Side-chain swaps in a minibinder against ribonuclease VapC

The starting design is a 69-residue minibinder that lays a short strand alongside a strand of its target, ribonuclease VapC from Actinomycetota, and rests a helix against the neighbouring helical surface. All structures and outcomes here come from computation, and none has been checked by experiment.

Target sequence: MRVVLDTSVLIDGLSEPVDAEFAISTISLAELHFGVLMAKAPEIRAARLRRLAVLERAFEALPVTDAIARTYGAIAATVAAAGRQPRARSFDLVIAATAATHEAVLYTRNPKDFVHLNDFVEIVAV

Starting binder sequence: QKKPKFLRISVTKEEYEDVLRLVRRAARRRGFDDISEDELGQLALEFFFELYANDDGGSLEDQVERFMR

Computed backbone of the complex, before any changes:
């Protein structure tokens, strides 16, 4: 089973045994880099930097390709048709488009951020 | 060394519980007696990423100690 981890899982972790092929998006790396610079205390910054270093050693993060950009357009249109503002959560929707394009399940701690997307990608709350 | 786009991780319930126990022990030795379950899960996930991406060998306890260093 292929799984894309959204940024919330990378921050908060998993509480269950794992048996999957995991990937991360470059968008999650962007969010984590921002989090290092926004850390409110030196010990928090060090922990966030250590996590980021582990992820960058472990994964070649998935880039945003032309196929993912096309899938994002369809996802964003569906979100807009449902009366929501797709640009309010652009990064989340690019990550969802990444999972959909790779035929992967999306793991998240925040399934409410991915409502209306079940036609594109399976969302699993972890 | 070449890092993958999709990292295969396959961990049994027993192995997962063993890692949690070892991480908690290593944290206590470093003065972190009050580590939360969320912090423990965060460290365990990071450990599994490190283990499956680039494993230098040794016992599981040795691997956890190197990771926690």

The binder's Leu7, Ile9 and Val11 form backbone hydrogen bonds with the target's Phe22, Ala20 and Val18. Just ahead of this stretch, a binder loop runs past target Glu60 and sets Phe6 among the target's Arg2, Glu21, Ala23, Leu62 and His102. The binder's first helix meets the target loop from Leu14 to Pro17, while its second faces target residues that include Ile11, Arg51, Leu55 and Phe59. Each mutant is made from the best binder so far, the current lead, and compared with it.

The first mutant combines Phe6Gln with Glu46Trp and ranks far lower than the starting design. Before the swaps, Phe6 occupies its site beside target Leu62, and Glu46, in the second helix, lies against target Arg51. Afterwards the binder cannot be placed reliably, so there are no new contacts to interpret. Loss of the aromatic ring at position 6 is a plausible cause, but the two swaps cannot be separated.

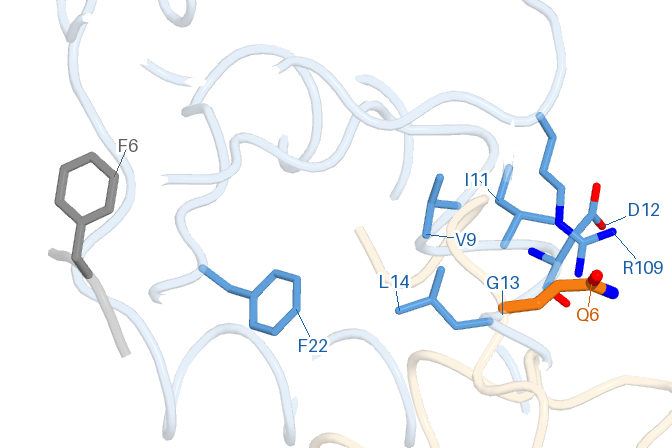
Phe6Gln, with the mutant laid onto the earlier pose, showing the old side chain in gray, the new one in orange and target residues including Ile11, Leu14 and Phe22 in blue. Here and below, any dashes link polar atoms that lie close in one sampled model; the text goes by what most predictions agree on, which may be fewer bonds.

Tyr16Trp, in the first helix, is predicted to be beneficial. The tyrosine lies along target Ser15, Glu16 and Pro17 and hydrogen-bonds to the backbone of Leu14. Tryptophan extends the contact to Leu14 and moves the hydrogen bond to the backbone of Ser15. Its broader ring probably covers this target loop better while still offering a donor. This mutant becomes the current lead.

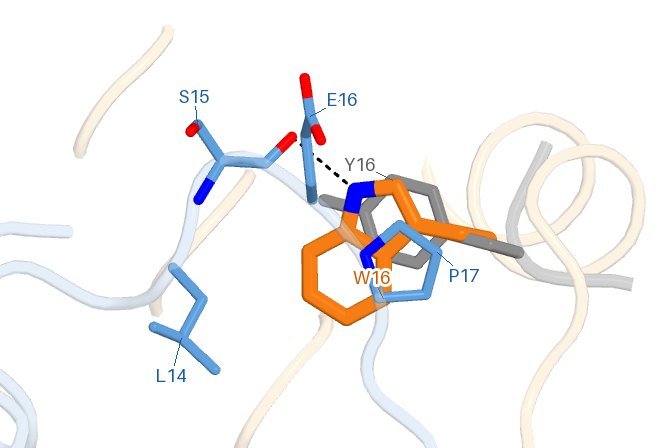
Tyr16Trp beside target Leu14, Ser15, Glu16 and Pro17.

With Gln42Phe, in the second helix, the modelled interaction gets much weaker. Glutamine rests on target Ile11, whereas phenylalanine also reaches target Gly13 and Arg51, and binder Glu46 gains a salt bridge to that arginine. These added contacts do not explain the loss. A rigid, nonpolar ring may simply be a poor match for the polar backbone here.

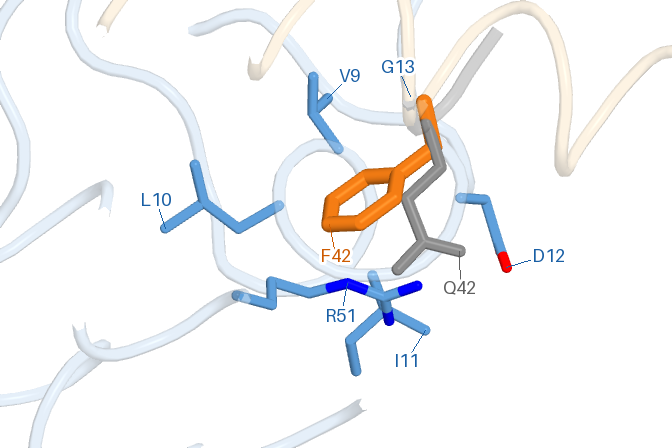
Gln42Phe with target Val9 through Gly13 and Arg51.

Lys5Pro, in the N-terminal loop, ranks lower. Lysine lies across target Glu60 and Leu62, which proline only grazes. Binder Phe6 gains contact with target Phe22, but the backbone hydrogen bond from binder Pro4 to target Glu60 disappears. A second consecutive proline probably restricts the loop to a less suitable shape.

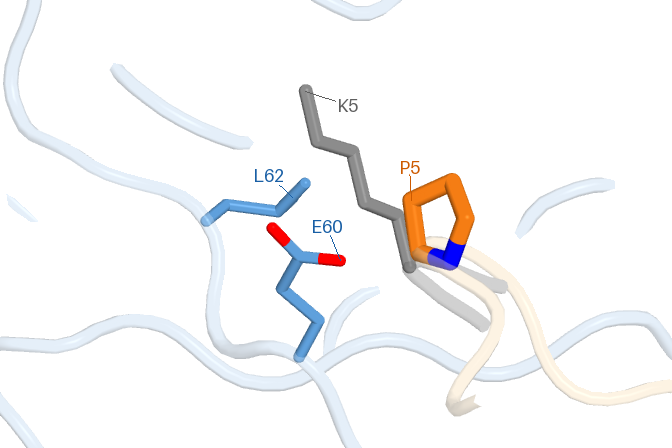
Lys5Pro next to target Glu60 and Leu62.

Lys5Met is predicted to be neutral, and the lead stays as it is. Methionine keeps the contacts with target Glu60 and Leu62, while elsewhere binder Glu46 picks up a salt bridge to target Arg50. The useful part of the lysine therefore seems to be its long, flexible chain more than its charge.

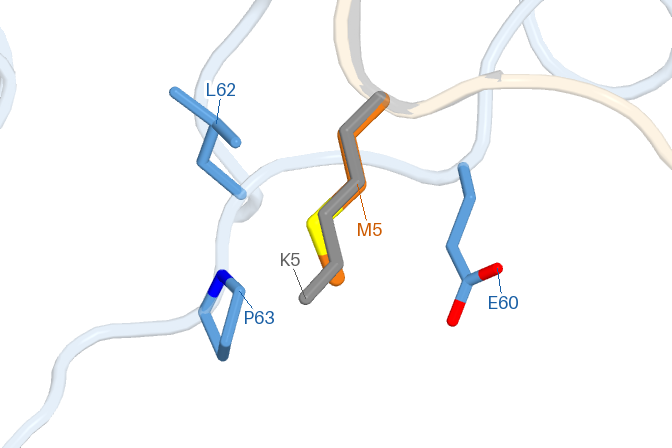
Lys5Met with target Glu60, Leu62 and Pro63.

For Lys13Arg together with Phe49Ile, the predicted effect is positive. In the first helix, arginine settles against target Pro17, which lysine hardly reaches. In the second, isoleucine keeps the contact with target Phe59 and trades target Leu5 and Leu55 for Val54. Binder Gly41 and Gln42 gain hydrogen bonds to the target backbone at Leu14 and Ile11, although binder Asp38 loses a salt bridge to target Arg109. The smaller residue may let the helix seat differently, but neither swap can be credited alone. Both pass into the current lead.

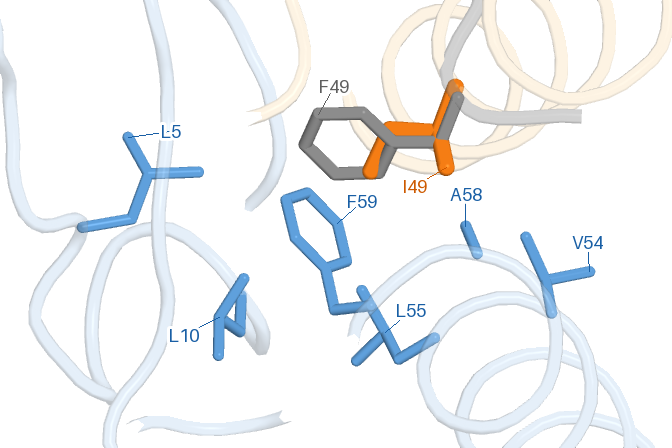
Phe49Ile among target Leu5, Leu10, Val54, Leu55, Ala58 and Phe59.

Lys5Pro, tried on this new lead, is predicted to be deleterious. Firm contact with target Glu60 and Leu62 again gives way to glancing touches, despite small gains by binder Lys3 and Phe6. This time no backbone hydrogen bond is lost, which suggests that the missing side-chain contact or the stiffer loop is enough to do the harm.

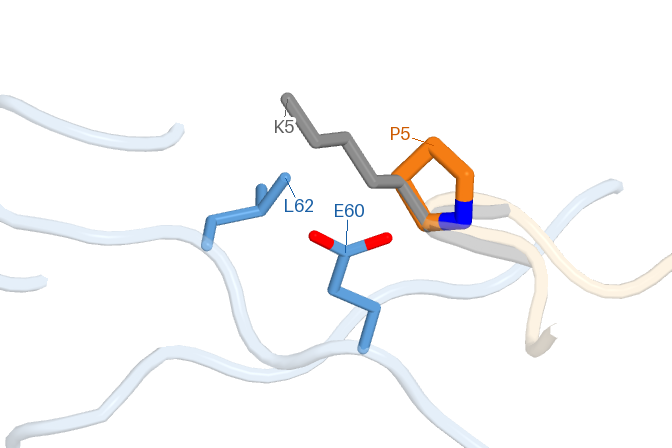
Lys5Pro alongside target Glu60 and Leu62.

Phe6Trp leaves the ranking about where it was and is not kept. Tryptophan retains the partners of phenylalanine and adds the target's Val4, Phe22 and Ala104. The site evidently has room for a larger aromatic ring, but phenylalanine may already bury the surface that matters.

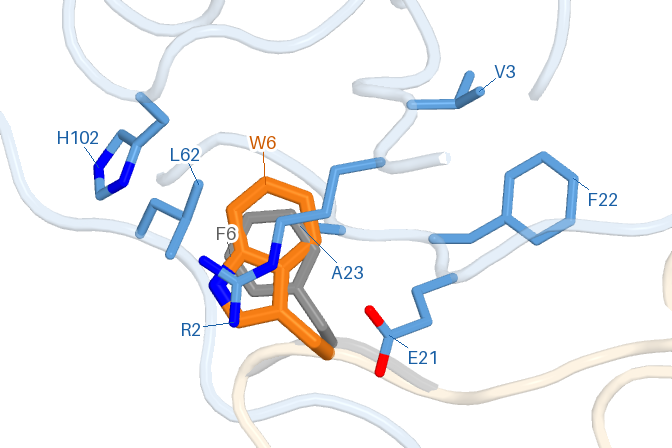
Phe6Trp amid target residues including Arg2, Glu21, Phe22, Leu62 and His102.

The mutant carrying Leu7Lys and Gly41Leu ranks far lower. In the strand, lysine preserves the backbone bond to target Phe22 but brings a charged side chain against target Ala58 and Phe59, where leucine met the ring with a nonpolar one. In the second helix, Leu41 touches target Leu14 and Ser15 in place of glycine's backbone bond to Leu14. Binder Leu45 also parts from target Leu10, and binder Glu46 loses its salt bridge to target Arg51. A partly buried charge, a crowded helix or both could be responsible.

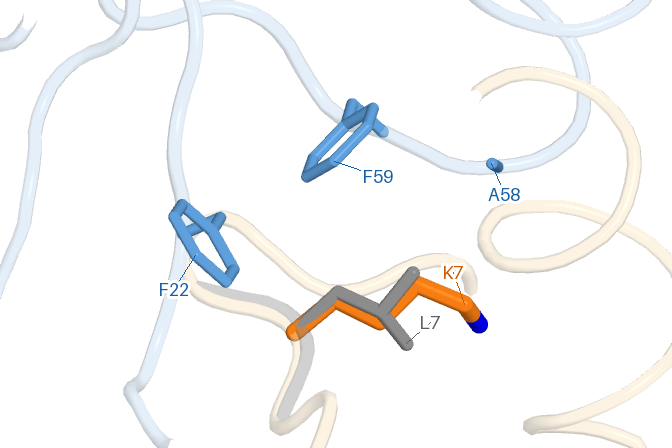
Leu7Lys near target Phe22, Ala58 and Phe59.

The predicted effect of Phe6Gly is strongly negative. All the ring's contacts vanish, leaving glycine with a backbone hydrogen bond to target Glu60. The binder shifts, and its Lys3 and Pro4 lose their hydrogen bonds to the backbone of target Glu56 and Glu60. This single swap suggests that the ring anchors the whole loop, though glycine's flexibility may add to the damage.

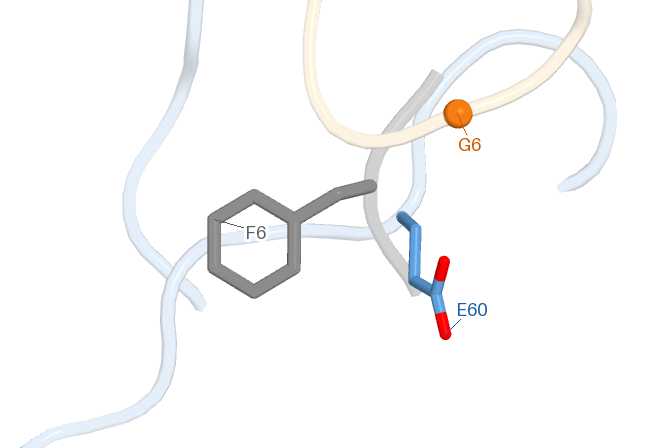
Phe6Gly near target Glu60, with the old binder laid onto the new pose.

With Glu46Leu, the modelled interaction gets stronger. Glutamate forms a salt bridge with target Arg51. Leucine gives that up, stays against the arginine and also reaches target Val54 and Leu55. Covering this nonpolar patch is probably worth more than an ion pair that competes with water. Elsewhere, binder Arg13 gains a salt bridge to target Glu16, and binder Gly41 loses its backbone bond to target Leu14. The swap joins the current lead.

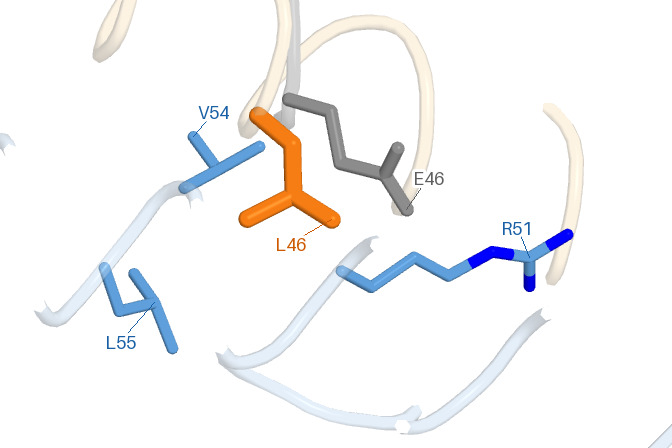
Glu46Leu facing target Arg51, Val54 and Leu55.

Phe32Asn makes no appreciable difference to the prediction and is not adopted. Neither residue at this loop position keeps up any contact with the target, so even a large change in chemistry has little opportunity to affect the interface.

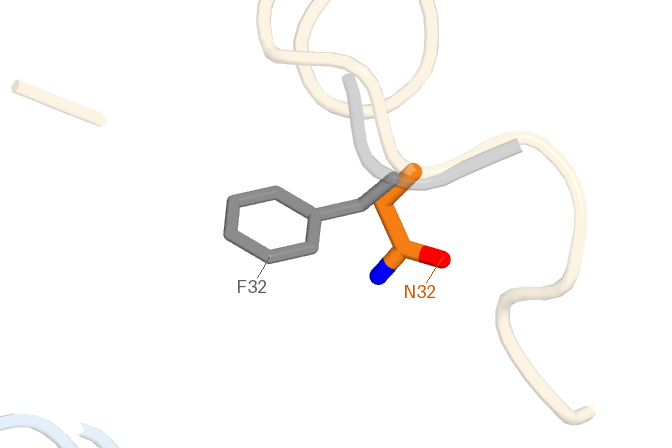
Phe32Asn, with no target residue close enough to be drawn.

Pro4Val ranks level with the current lead, which stands. Valine keeps proline's backbone hydrogen bond to target Glu60 and adds one to target Ala58, as a residue with a free amide hydrogen can. The gain may be offset by the loss of proline's rigidity.

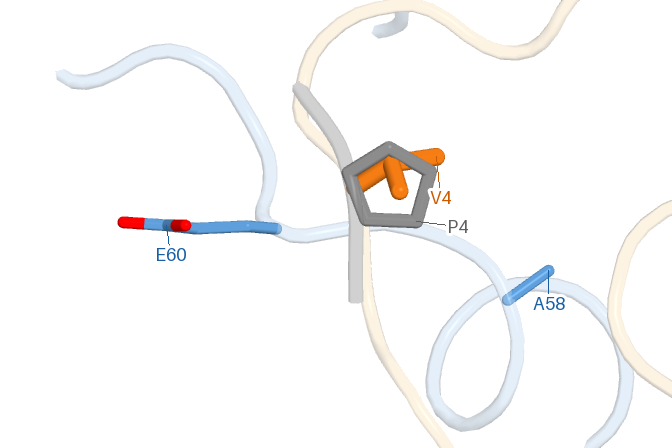
Pro4Val beside target Ala58 and Glu60.

Pairing Phe6Trp with Gly41Gln is predicted to be neutral. Tryptophan again spreads to target Val4, Phe22 and Ala104. Glutamine lies along target Gly13, Leu14 and Ser15, a loop that glycine only brushes, while binder Leu45 loses touch with Leu14. Neither swap is carried forward.

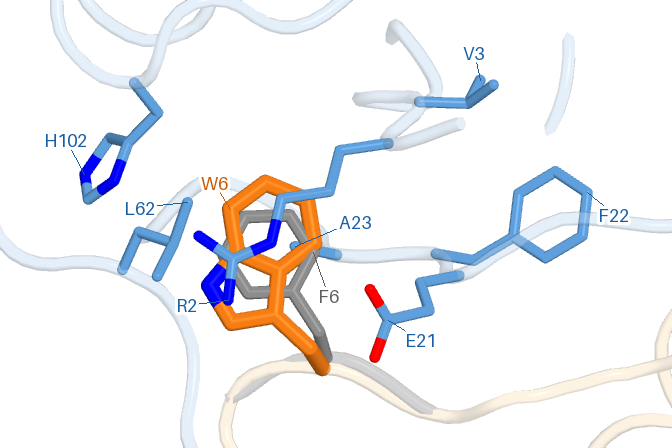
Phe6Trp with target residues including Arg2, Phe22, Ala23, Leu62 and His102.

With Lys3Arg, the modelled interaction is essentially unchanged, and lysine stays. Arginine keeps the hydrogen bond to the backbone of target Glu56, adds another to that of Phe59 and touches target Ala58. So near the binder's terminus, ordering a flexible side chain may cost about as much as the new bond returns.

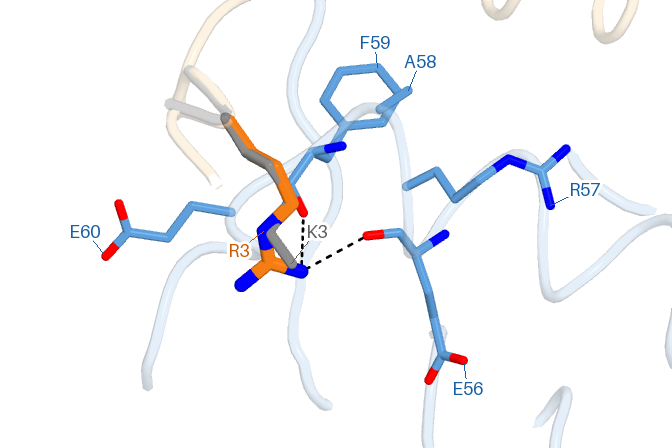
Lys3Arg along target Glu56 through Glu60.

Pro4Val and Phe6Trp together also rank about the same as the current lead. Valine repeats its extra backbone bond to target Ala58, and tryptophan adds target Phe22 and Ala104 to the contacts of phenylalanine. Two individually neutral swaps show no sign of cooperating, and both are left behind.

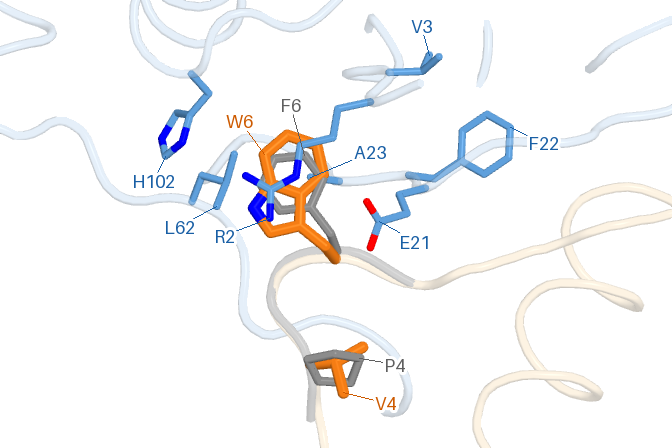
Phe6Trp and Pro4Val, with target residues including Arg2, Glu21, Leu62 and His102.

For Asp38Asn with Gly41Gln, both in the second helix, the predicted effect is negligible. Aspartate forms a salt bridge with target Arg109 but sits close to the like charge of target Asp12. Asparagine removes that repulsion and reduces the bridge to a hydrogen bond, changes that may cancel. Gln41 again meets the target loop as binder Leu45 leaves it. The lead is unchanged.

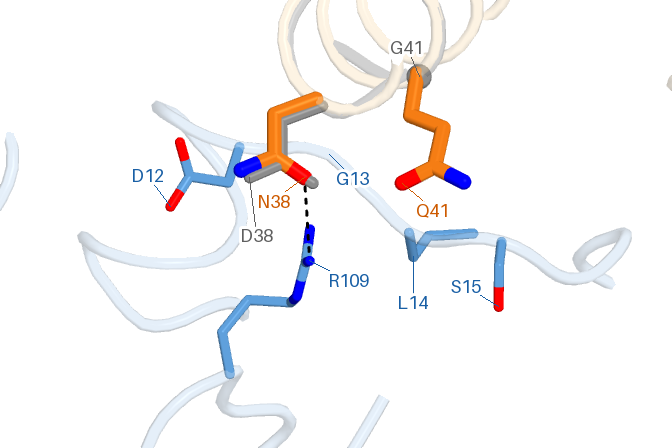
Asp38Asn and Gly41Gln near target Asp12 through Ser15 and Arg109.

Gly41Gln alone is likewise predicted to be neutral and is not retained. Glutamine makes fuller contact than glycine with target Gly13 through Ser15, but binder Trp16 loses target Ser15 and binder Leu45 loses target Leu14. The new side chain appears to take over surface that its neighbours already cover.

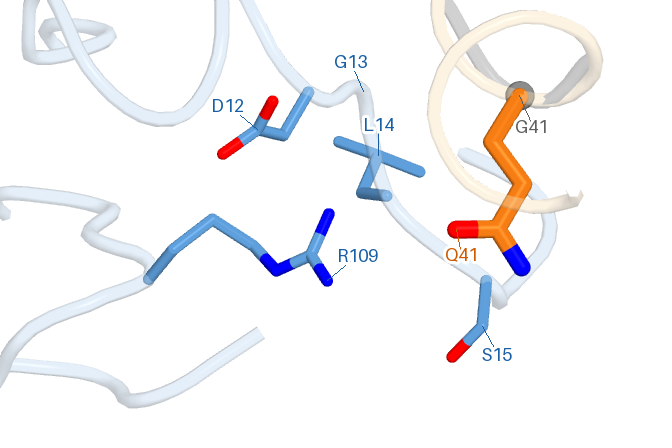
Gly41Gln with target Asp12, Gly13, Leu14, Ser15 and Arg109.

Lys3Arg combined with Ile9Val ranks neither clearly higher nor clearly lower, so the lead holds. Arginine again adds a hydrogen bond to the backbone of target Phe59. Valine preserves isoleucine's backbone bond to target Ala20 and its contact with target Phe22, and also touches target Val18. Both residues are beta-branched and suit a strand, which probably makes the exchange easy.

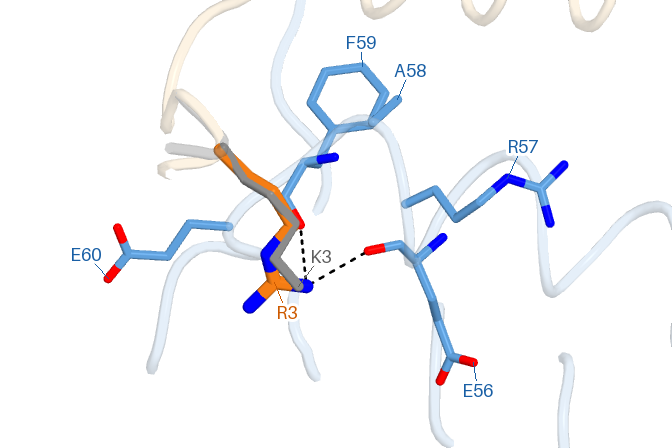
Lys3Arg beside target Glu56, Arg57, Ala58, Phe59 and Glu60.

The best design overall carries Lys13Arg, Tyr16Trp, Glu46Leu and Phe49Ile. It ranks far higher than the starting design, and its interface is predicted with confidence.

Final binder sequence: QKKPKFLRISVTREEWEDVLRLVRRAARRRGFDDISEDELGQLALLFFIELYANDDGGSLEDQVERFMR

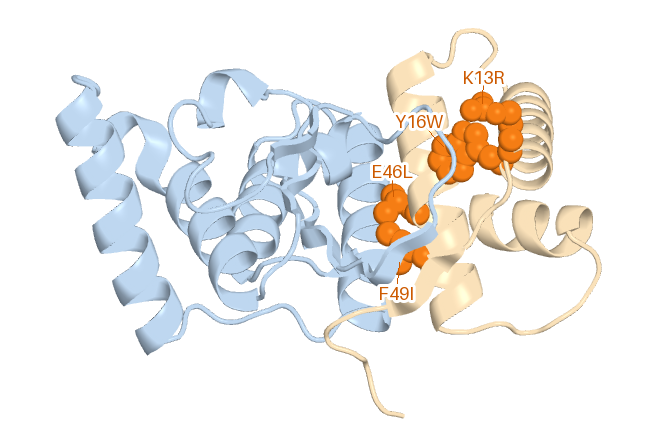
The whole final complex, with the target in pale blue, the binder in pale orange and the side chains that differ from the start as orange spheres.

Against this target, the predictions favor a binder that pairs its backbone with the target's Val18 to Phe22 and secures that pairing with side chains at both ends. At one end, binder position 6 calls for an aromatic ring, with phenylalanine and tryptophan serving about equally, and position 5 for a long chain such as lysine or methionine. At the other, tryptophan at position 16 is preferred to tyrosine over the target loop from Leu14 to Pro17.

Along the second helix, the predictions favor aliphatic residues facing the target's Val54, Leu55 and Phe59: leucine at binder position 46, and isoleucine at 49, the latter supported only in combination with arginine at 13. Binder position 42 is better left as glutamine, which in the final model hydrogen-bonds to target Arg51 and to the backbone of target Leu10 and Ile11.

The binder changes to avoid are proline at 5, glycine at 6 and phenylalanine at 42, along with the pairs Phe6Gln with Glu46Trp and Leu7Lys with Gly41Leu. Extra contacts from Arg3, Val4, Trp6 or Gln41 of the binder bring no predicted gain, so a side chain's fit to the local chemistry appears to matter more than how much of the target it touches.